Designing a minibinder against a CBS domain-containing protein from Alteromonadaceae

The site on this CBS domain-containing protein from Alteromonadaceae mixes greasy helical side chains with lysines, arginines and histidines. A binder has to cover the nonpolar parts without burying charged groups that have no partner. All structures and outcomes described here are predictions from a model, and none has been checked by experiment.

Target sequence: MRVKDIMTTDLHTLDESATLRDAHSMSREYGIRHIPVLDSKSGKLRGVVTQKALISKVMKLAKIYGESELAEQEKAVPIEEVAVVDCDTISADHPLLDMAEYFLAHKHGCLPVVDEQGALQGIITSSDFVKLAIRLLKHQAAPEF

Starting binder, 64 residues: SFDFDLEKYEKEFQDILDLQLIGIDDGLSDDEIVEEWIPFKKANGYSMTDDDFFSMLAMVRKLL

Predicted starting complex, target first:
């Protein structure tokens, strides 16, 4: 099995024109912890807004301006001031067993899956392995000869 | 509003935020997160008071 066999492909993404407000709203609406930021022309991955980076920046704004001004101040922050740009990525063709070992050491990690051109194809997290385990357990039947 | 002095804890803020976010993602209660905070604080020599930690955690939950 390979990364492409279990990776999440139905993604919520932003591009370079987005703001911290867009990322914060998307995170709350969809309950997502990692938001890929794509180049609008090429589709290449520019970075990832992590939940840590997002909440860190929002808390700093809330301290400076107060909670009532927060939404307006978030609109003024470009997404590139929040996104992590040097994150690790993986190939869709990467062997899945190696990724199981990776997520044992990085339980809350998220890896963008990119092609040779750097275009986003999906994301893989430890939750994808839980979903795989559920699927395999449901298909577990008595052996036939 | 919360009375959190972000500048006082600037060096330790990111590590503490990580601990809180991991605990929330694991479904821990605030008390369970504080139980993880106590040895974490000691091991790293962090200075954040327990009151400021609770105030920060409440704000983190509110922003999520």
């Amino acid at each position: 099995m390979r990364v492409k066999d279990i990776m999440t492909t139905d993604l919520h993404t932003l591009d370079e024109s987005a703001t911290l407000r867009d990322a914060h709203s998307m995170s709350r609406e969809y309950g997502i912890r990692h938001i890929p930021v794509l180049d609008s022309k090429s589709g290449k991955l520019r970075g990832v807004v992590t939940q840590k980076a997002l909440i860190s920046k929002v808390m700093k704004l809330a301290k400076i301006y107060g909670e009532s001004e927060l939404a307006e101040q978030e609109k003024a922050v470009p997404i590139e001031e929040v996104a992590v740009v040097d994150c690790d990525t993986i190939s869709a063709d990467h062997p899945l067993l190696d990724m199981a070992e990776y997520f044992l050491a990085h339980k809350h990690g998220c890896l963008p899956v990119v092609d040779e051109q750097g275009a986003l194809q999906g994301i893989i997290t430890s939750s994808d392995f839980v979903k795989l385990a559920i699927r395999l357990l449901k298909h577990q039947a008595a052996p036939e000869f | 509003s919360f009375d959190f002095d972000l500048e006082k804890y600037e060096k330790e803020f990111q590590d503490i935020l990580d601990l809180q976010l991991i605990g929330i993602d694991d479904g821990l209660s605030d008390d369970e997160i504080v139980e993880e905070w106590i040895p974490f604080k000691k091991a790293n020599g962090y200075s954040m008071t327990d009151d400021d930690f609770f105030s920060m955690l409440a704000m983190v939950r509110k922003l999520l």

In the starting model, binder helix 1 runs from target K60 and K63, past I55 and K52, to the loop residues R33, K107 and H108. Binder helix 3 meets target I55, V58, M59 and E67. Mutations always refer to the binder. Each variant is made from and compared with the reference, the best design so far, and its mutations are kept only if it becomes the new reference.

L64F, at the binder's C-terminus, is strongly disfavored by the calculation. Leucine lies against target Q51 and I55, whereas phenylalanine keeps only Q51. The flat, rigid ring probably fits against I55 less well than a branched aliphatic side chain.

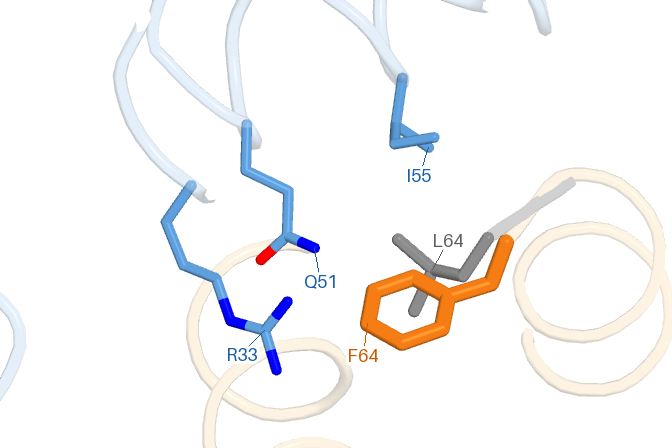
L64F beside target R33, Q51 and I55, with the old side chain in gray, the new one in orange and target residues in blue. In every panel, a dashed line is a polar contact in that particular model; some don't hold up in repeat predictions, and the text doesn't count them.

The calculation also strongly disfavors D26P, in helix 1. Aspartate forms a salt bridge with target K107 and a hydrogen bond with H108. Proline makes neither and only grazes target R33, while neighboring binder D25 loses its hold on R33. Proline lacks a backbone NH as well as a charge, so it may distort this end of the helix.

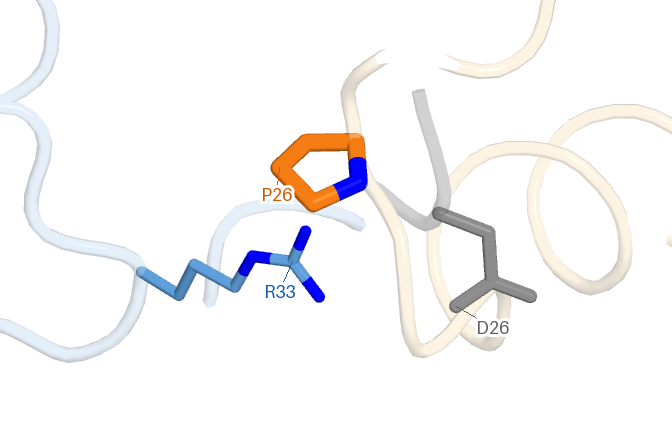
D26P near target R33, with the old binder laid onto the new pose.

L17V, in the middle of helix 1, leaves the result essentially unchanged. Leucine touches target K52, I55 and S56. Valine reaches only I55, but binder L21 now joins it there, which may make up for the shorter side chain.

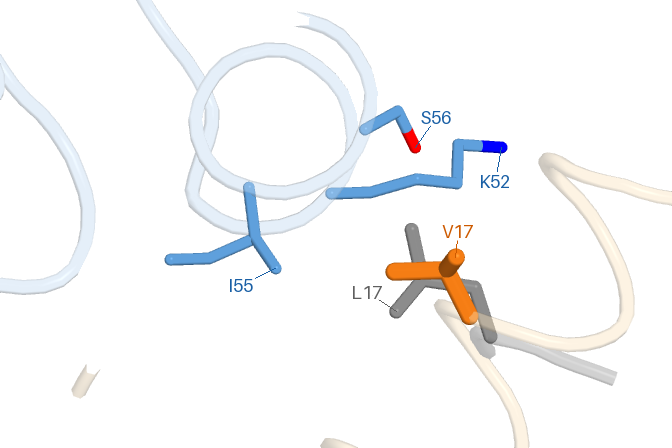
L17V with target K52, I55 and S56.

L17S, at the same position, is heavily disfavored. Serine keeps no steady contact with the target. Read alongside valine, this suggests that position 17 can shrink as long as it still offers a nonpolar surface to target I55.

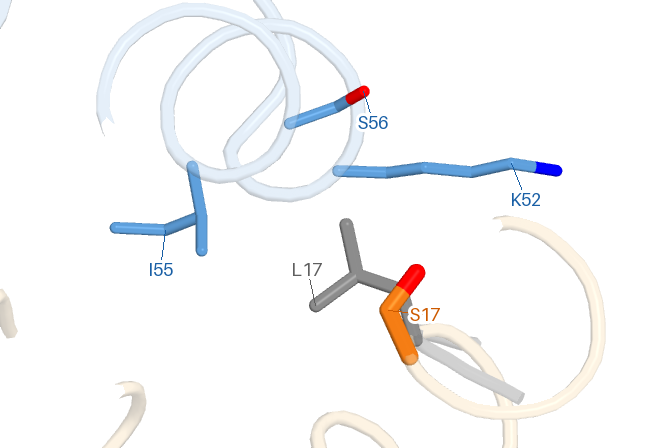
L17S with target K52, I55 and S56.

L21A is disfavored by a wide margin. One turn further along helix 1, leucine rests against target Q51 and K52, and alanine loses both, merely brushing R33. These polar target residues have hydrocarbon stems, which a methyl group seems too short to cover.

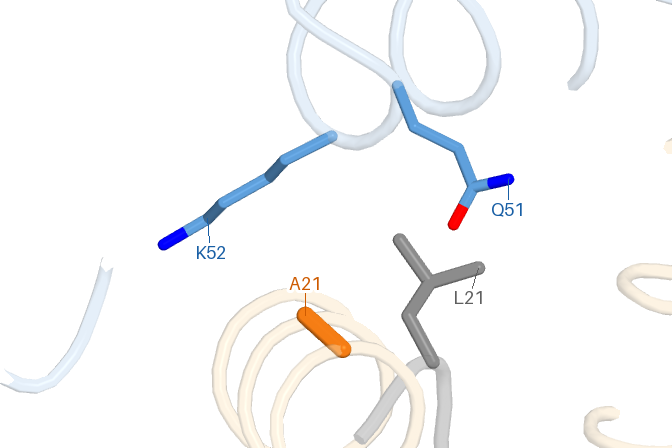
L21A with target Q51 and K52.

D3S+Q14T+D26E+L64I is about neutral in the calculation. Position 3, in the N-terminal loop, had little contact to lose. Threonine stays against target K52 but drops the hydrogen bond to S56, glutamate preserves the salt bridge to K107 without the bond to H108, and isoleucine keeps I55 while leaving Q51. The retained charge at 26 and aliphatic contact at 64 may explain why the set is tolerated.

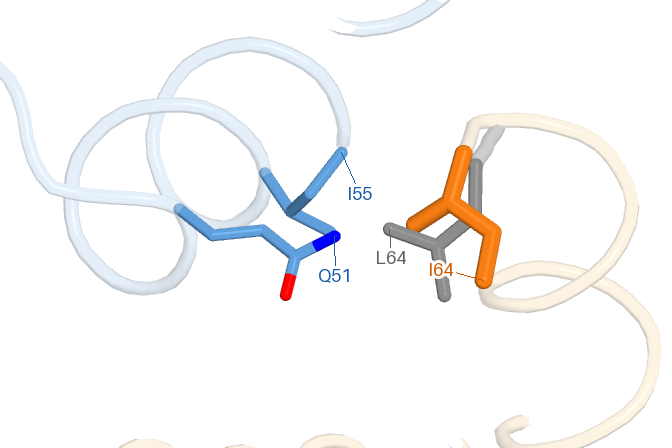
L64I with target Q51 and I55.

L17F+D18V+I22V+L63I is strongly disfavored. The original residues touch target K52, I55 and S56 from position 17, K52 from 18, H108 from 22, and H24, V58 and M59 from 63. The model cannot place this variant reliably, so there are no new contacts to interpret. Adding a bulky ring and three β-branched residues to helices could upset the fit, but no single mutation can be blamed.

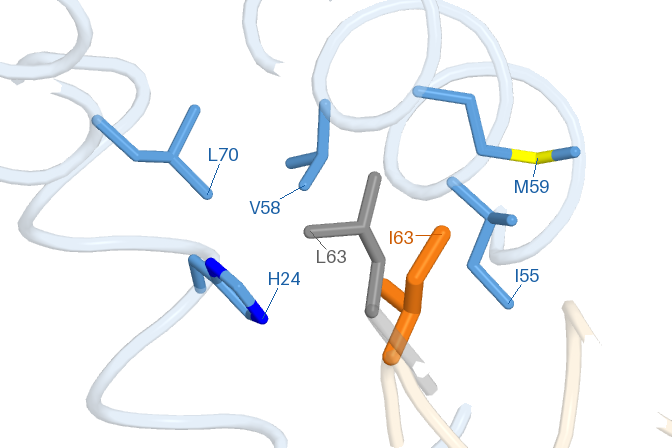
L63I with target H24, I55, V58, M59 and L70.

E7D, early in helix 1, is favored by the calculation and becomes the reference. Glutamate has no lasting target contact, while the shorter aspartate forms a salt bridge with target K60. Binder E10 also pairs with K60, binder L6 reaches target M59, and binder F2 gains a backbone hydrogen bond to target K63, although binder M59 leaves target E67. The benefit may come from this whole end of the binder settling differently.

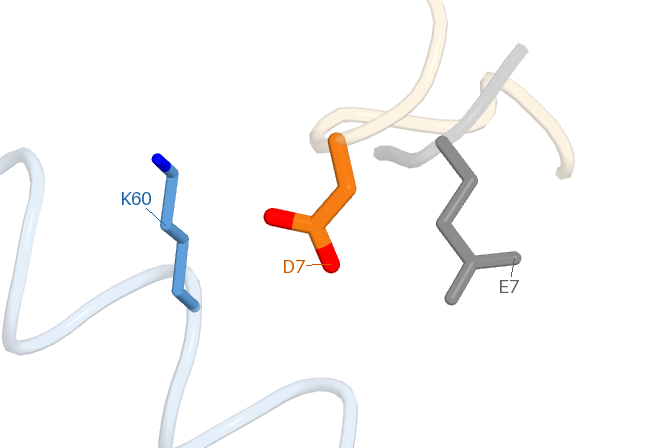
E7D with target K60, the old binder laid onto the new pose.

D7Y makes no appreciable difference, so aspartate stays. Tyrosine exchanges the salt bridge for nonpolar contact with target K60 and I64. The ion pair is apparently not essential when a ring can lie along the lysine instead.

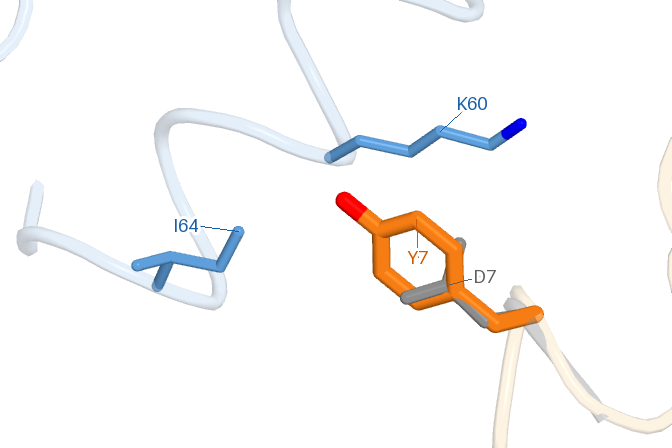
D7Y with target K60 and I64.

The calculation disfavors L64Q. Glutamine leaves target Q51 and I55 and makes a backbone hydrogen bond to R28, and at the far end binder D7 and E10 lose their salt bridges to target K60. As with phenylalanine, a poorer result accompanies lost contact with I55, which the tolerated isoleucine kept.

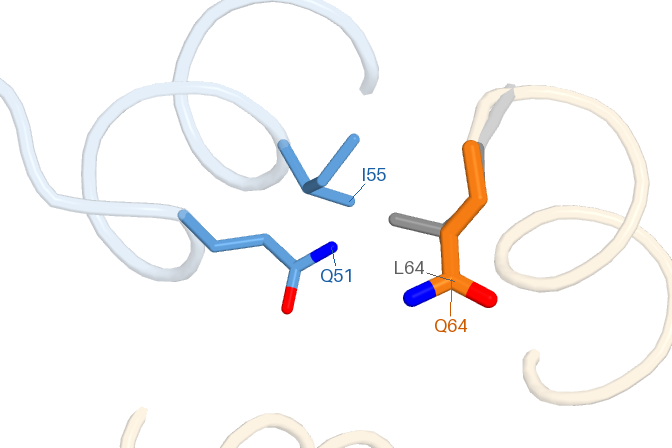
L64Q with target Q51 and I55.

Q14D+L21Q+M59Y+L64W is sharply disfavored. Aspartate loses the hydrogen bond to target S56, and glutamine at 21 gives up K52 and scarcely reaches Q51. Tyrosine, in helix 3, keeps the methionine's contacts with target M59 and A62. Tryptophan spreads over target H24, R28, L54, I55 and V58 and hydrogen bonds to S27, yet this broad contact does not rescue the variant. L21Q is a plausible culprit given the alanine result, though it is not isolated here.

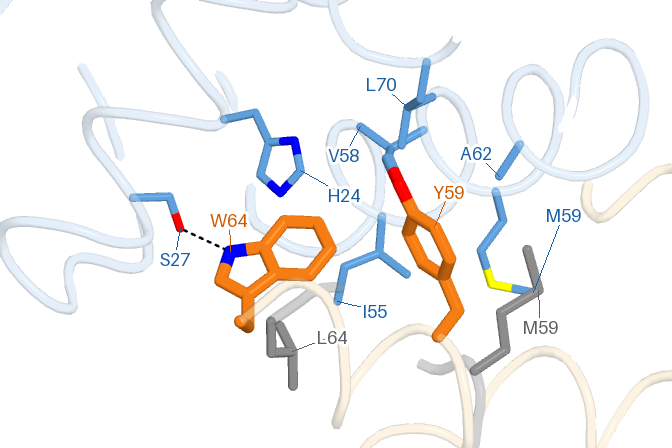
L64W and M59Y with target H24, S27, I55, V58, M59, A62 and L70.

E10R+L17V+D18N+D26E is likewise strongly disfavored. Arginine replaces a partner of target K60 with a like charge and finds no stable contact, and binder D7 loses K60 too. Valine still touches target I55, asparagine stays beside K52 without a negative charge, and glutamate still pairs with K107. Since L17V and D26E were tolerated earlier, suspicion falls on E10R and D18N, both of which make the binder more positive opposite lysines.

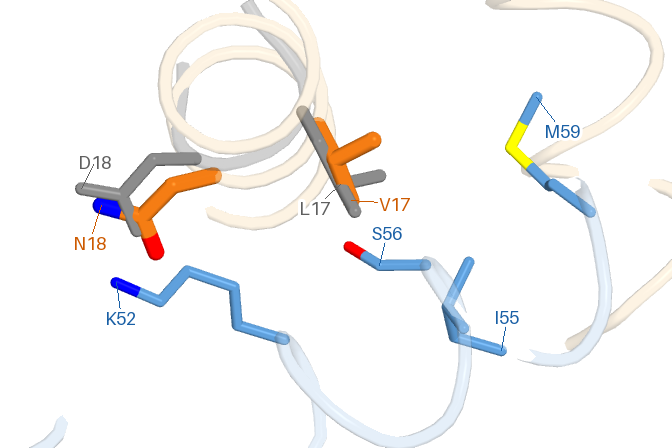
L17V and D18N with target K52, I55, S56 and M59.

The calculation strongly disfavors D7S+E10A+D26F+L63M. The first three mutations remove the salt bridges to target K60 and K107, and none of those replacements holds a contact. Methionine at 63 keeps the backbone hydrogen bond to target H24 and the contact with V58, but trades M59 for L70. Stripping several acids from a face that meets basic residues is a likely cause, although their shares cannot be separated.

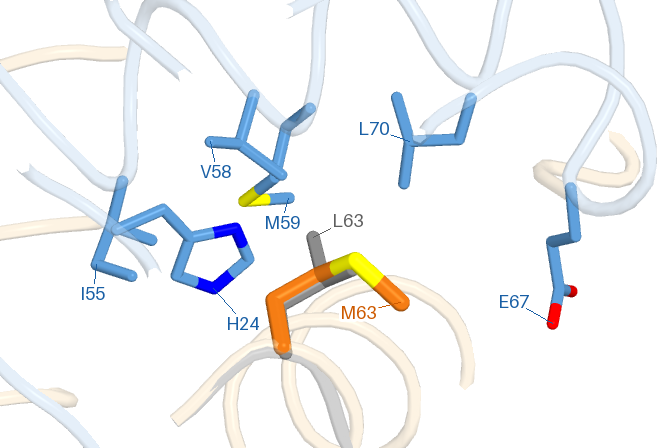
L63M with target H24, I55, V58, M59, E67 and L70.

F2A+F13M+Q14E+D18F is also disfavored by a large margin. Alanine abandons target M59 and K63, and methionine at 13 retains M59 but loses S56 and K60. Glutamate keeps the hydrogen bond to target S56 while leaving K52, and phenylalanine at 18 remains against K52 without a charge. The salt bridges to target K60 disappear as well. Thinner nonpolar cover around target M59 may account for part of the decline.

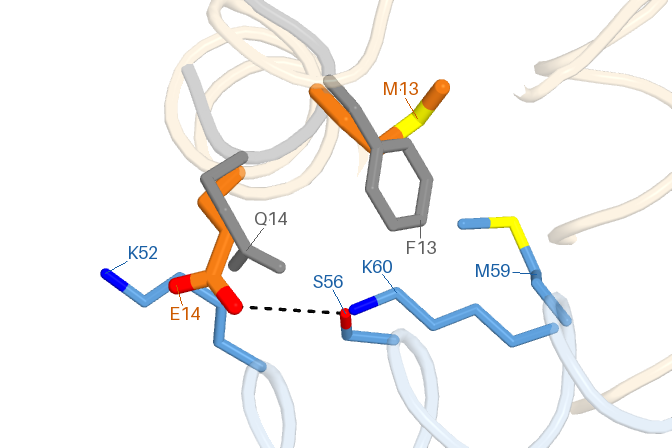
F13M and Q14E with target K52, S56, M59 and K60.

L6Q, near the start of helix 1, is disfavored. Leucine lies across target M59, K60 and K63. Glutamine keeps K60 and adds a hydrogen bond to S56 but loses the other two, and binder M56 also comes away from target M59. The new polar bond seems a poor exchange for hydrophobic contact.

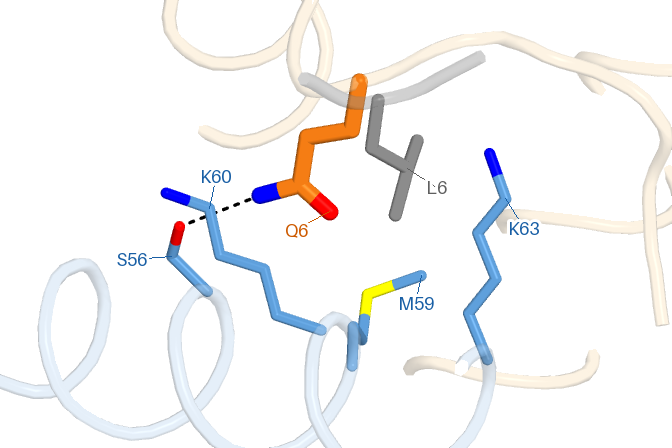
L6Q with target S56, M59, K60 and K63.

D25K is neither favored nor disfavored, despite reversing a charge late in helix 1. The salt bridge to target R33 goes, but lysine still lies against R33 and H108, keeps a hydrogen bond to H108 and adds one to S126. These contacts may compensate, suggesting that position 25 need not be acidic.

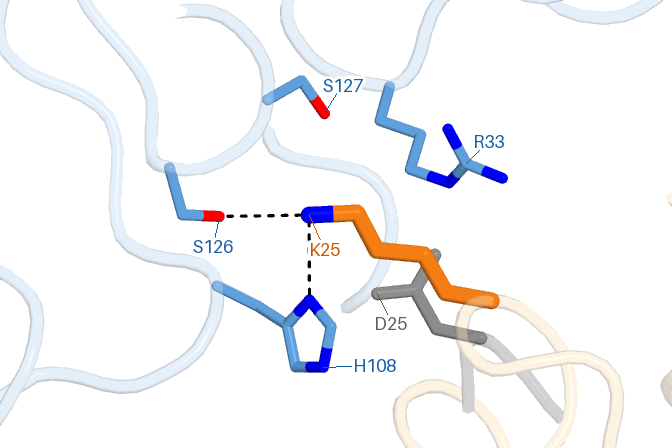
D25K with target R33, H108, S126 and S127.

F2M+I22N+M59Y+K62S is favored by the calculation and takes over as the reference, retaining E7D. Methionine at 2 adds target A62 to the contacts with M59 and K63, though the backbone hydrogen bond is lost. Asparagine stays against target H108 and gains a hydrogen bond to R33. Tyrosine lies on target M59 and hydrogen bonds to E67, taking over a partner that serine at 62 no longer reaches. Binder L63 gains target I55, while the salt bridges to K60 lapse. Polar groups that find partners while preserving packing could explain the gain, but no mutation is isolated, and M59Y also appeared in a strongly disfavored set.

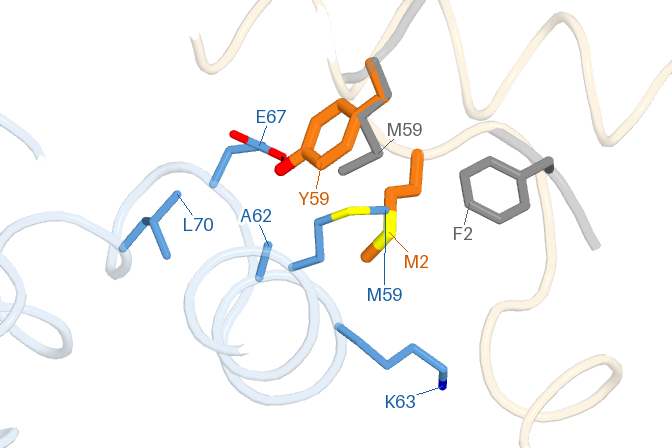
F2M and M59Y with target M59, A62, K63, E67 and L70, the old binder laid onto the new pose.

S1E+M2L+L21E+D25E is strongly disfavored. Glutamate at 1 gains contact with target E67, placing two acids close together. Leucine at 2 keeps the methionine's partners, and glutamate at 25 retains the salt bridge to target R33 but loses the hydrogen bond to H108. Glutamate at 21 makes only glancing contact with target H34, Q51 and K52. Following alanine and glutamine, it again points to the leucine as important, although the other mutations may contribute.

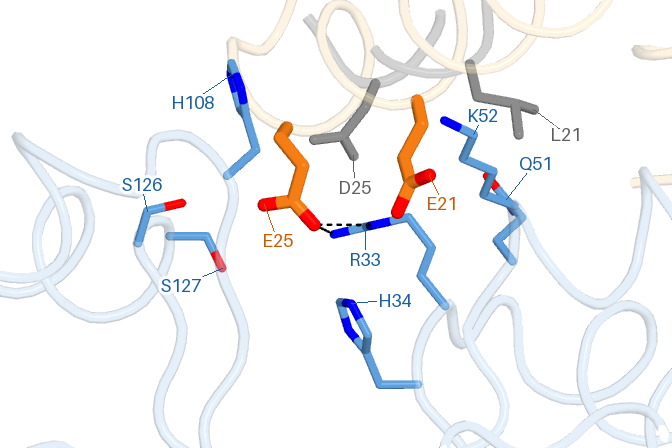
D25E and L21E with target R33, H34, Q51, K52, H108, S126 and S127.

The best design overall is the starting binder with F2M+E7D+I22N+M59Y+K62S. The calculation strongly favors it over the start and models its interface with confidence. In that model, binder D7 pairs with target K63 rather than K60.

Final sequence: SMDFDLDKYEKEFQDILDLQLNGIDDGLSDDEIVEEWIPFKKANGYSMTDDDFFSMLAYVRSLL

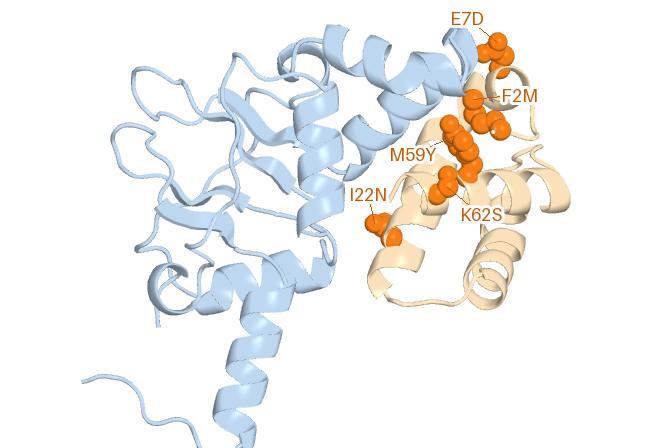
The whole final complex, with the target in pale blue, the binder in pale orange and side chains that differ from the start as orange spheres.

The predictions favor a binder that covers target I55, M59 and the stems of nearby polar residues with nonpolar side chains. That means leucine at binder positions 6 and 21, leucine or valine at 17, and leucine or perhaps isoleucine at 64. Sizeable hydrophobic residues at 2, 13 and 63 complete this surface, though they were changed only in combinations.

Around it, the predictions favor an acid at 26 facing target K107, aspartate or tyrosine at 7, and a side chain at 25 that can hydrogen bond to target H108. Asparagine at 22 and tyrosine at 59, bonding to target R33 and E67, are supported as part of a set. The changes to avoid are polar or very small residues at the hydrophobic positions, phenylalanine at 64, proline at 26, and probably the removal of several acids opposite the target's lysines at once.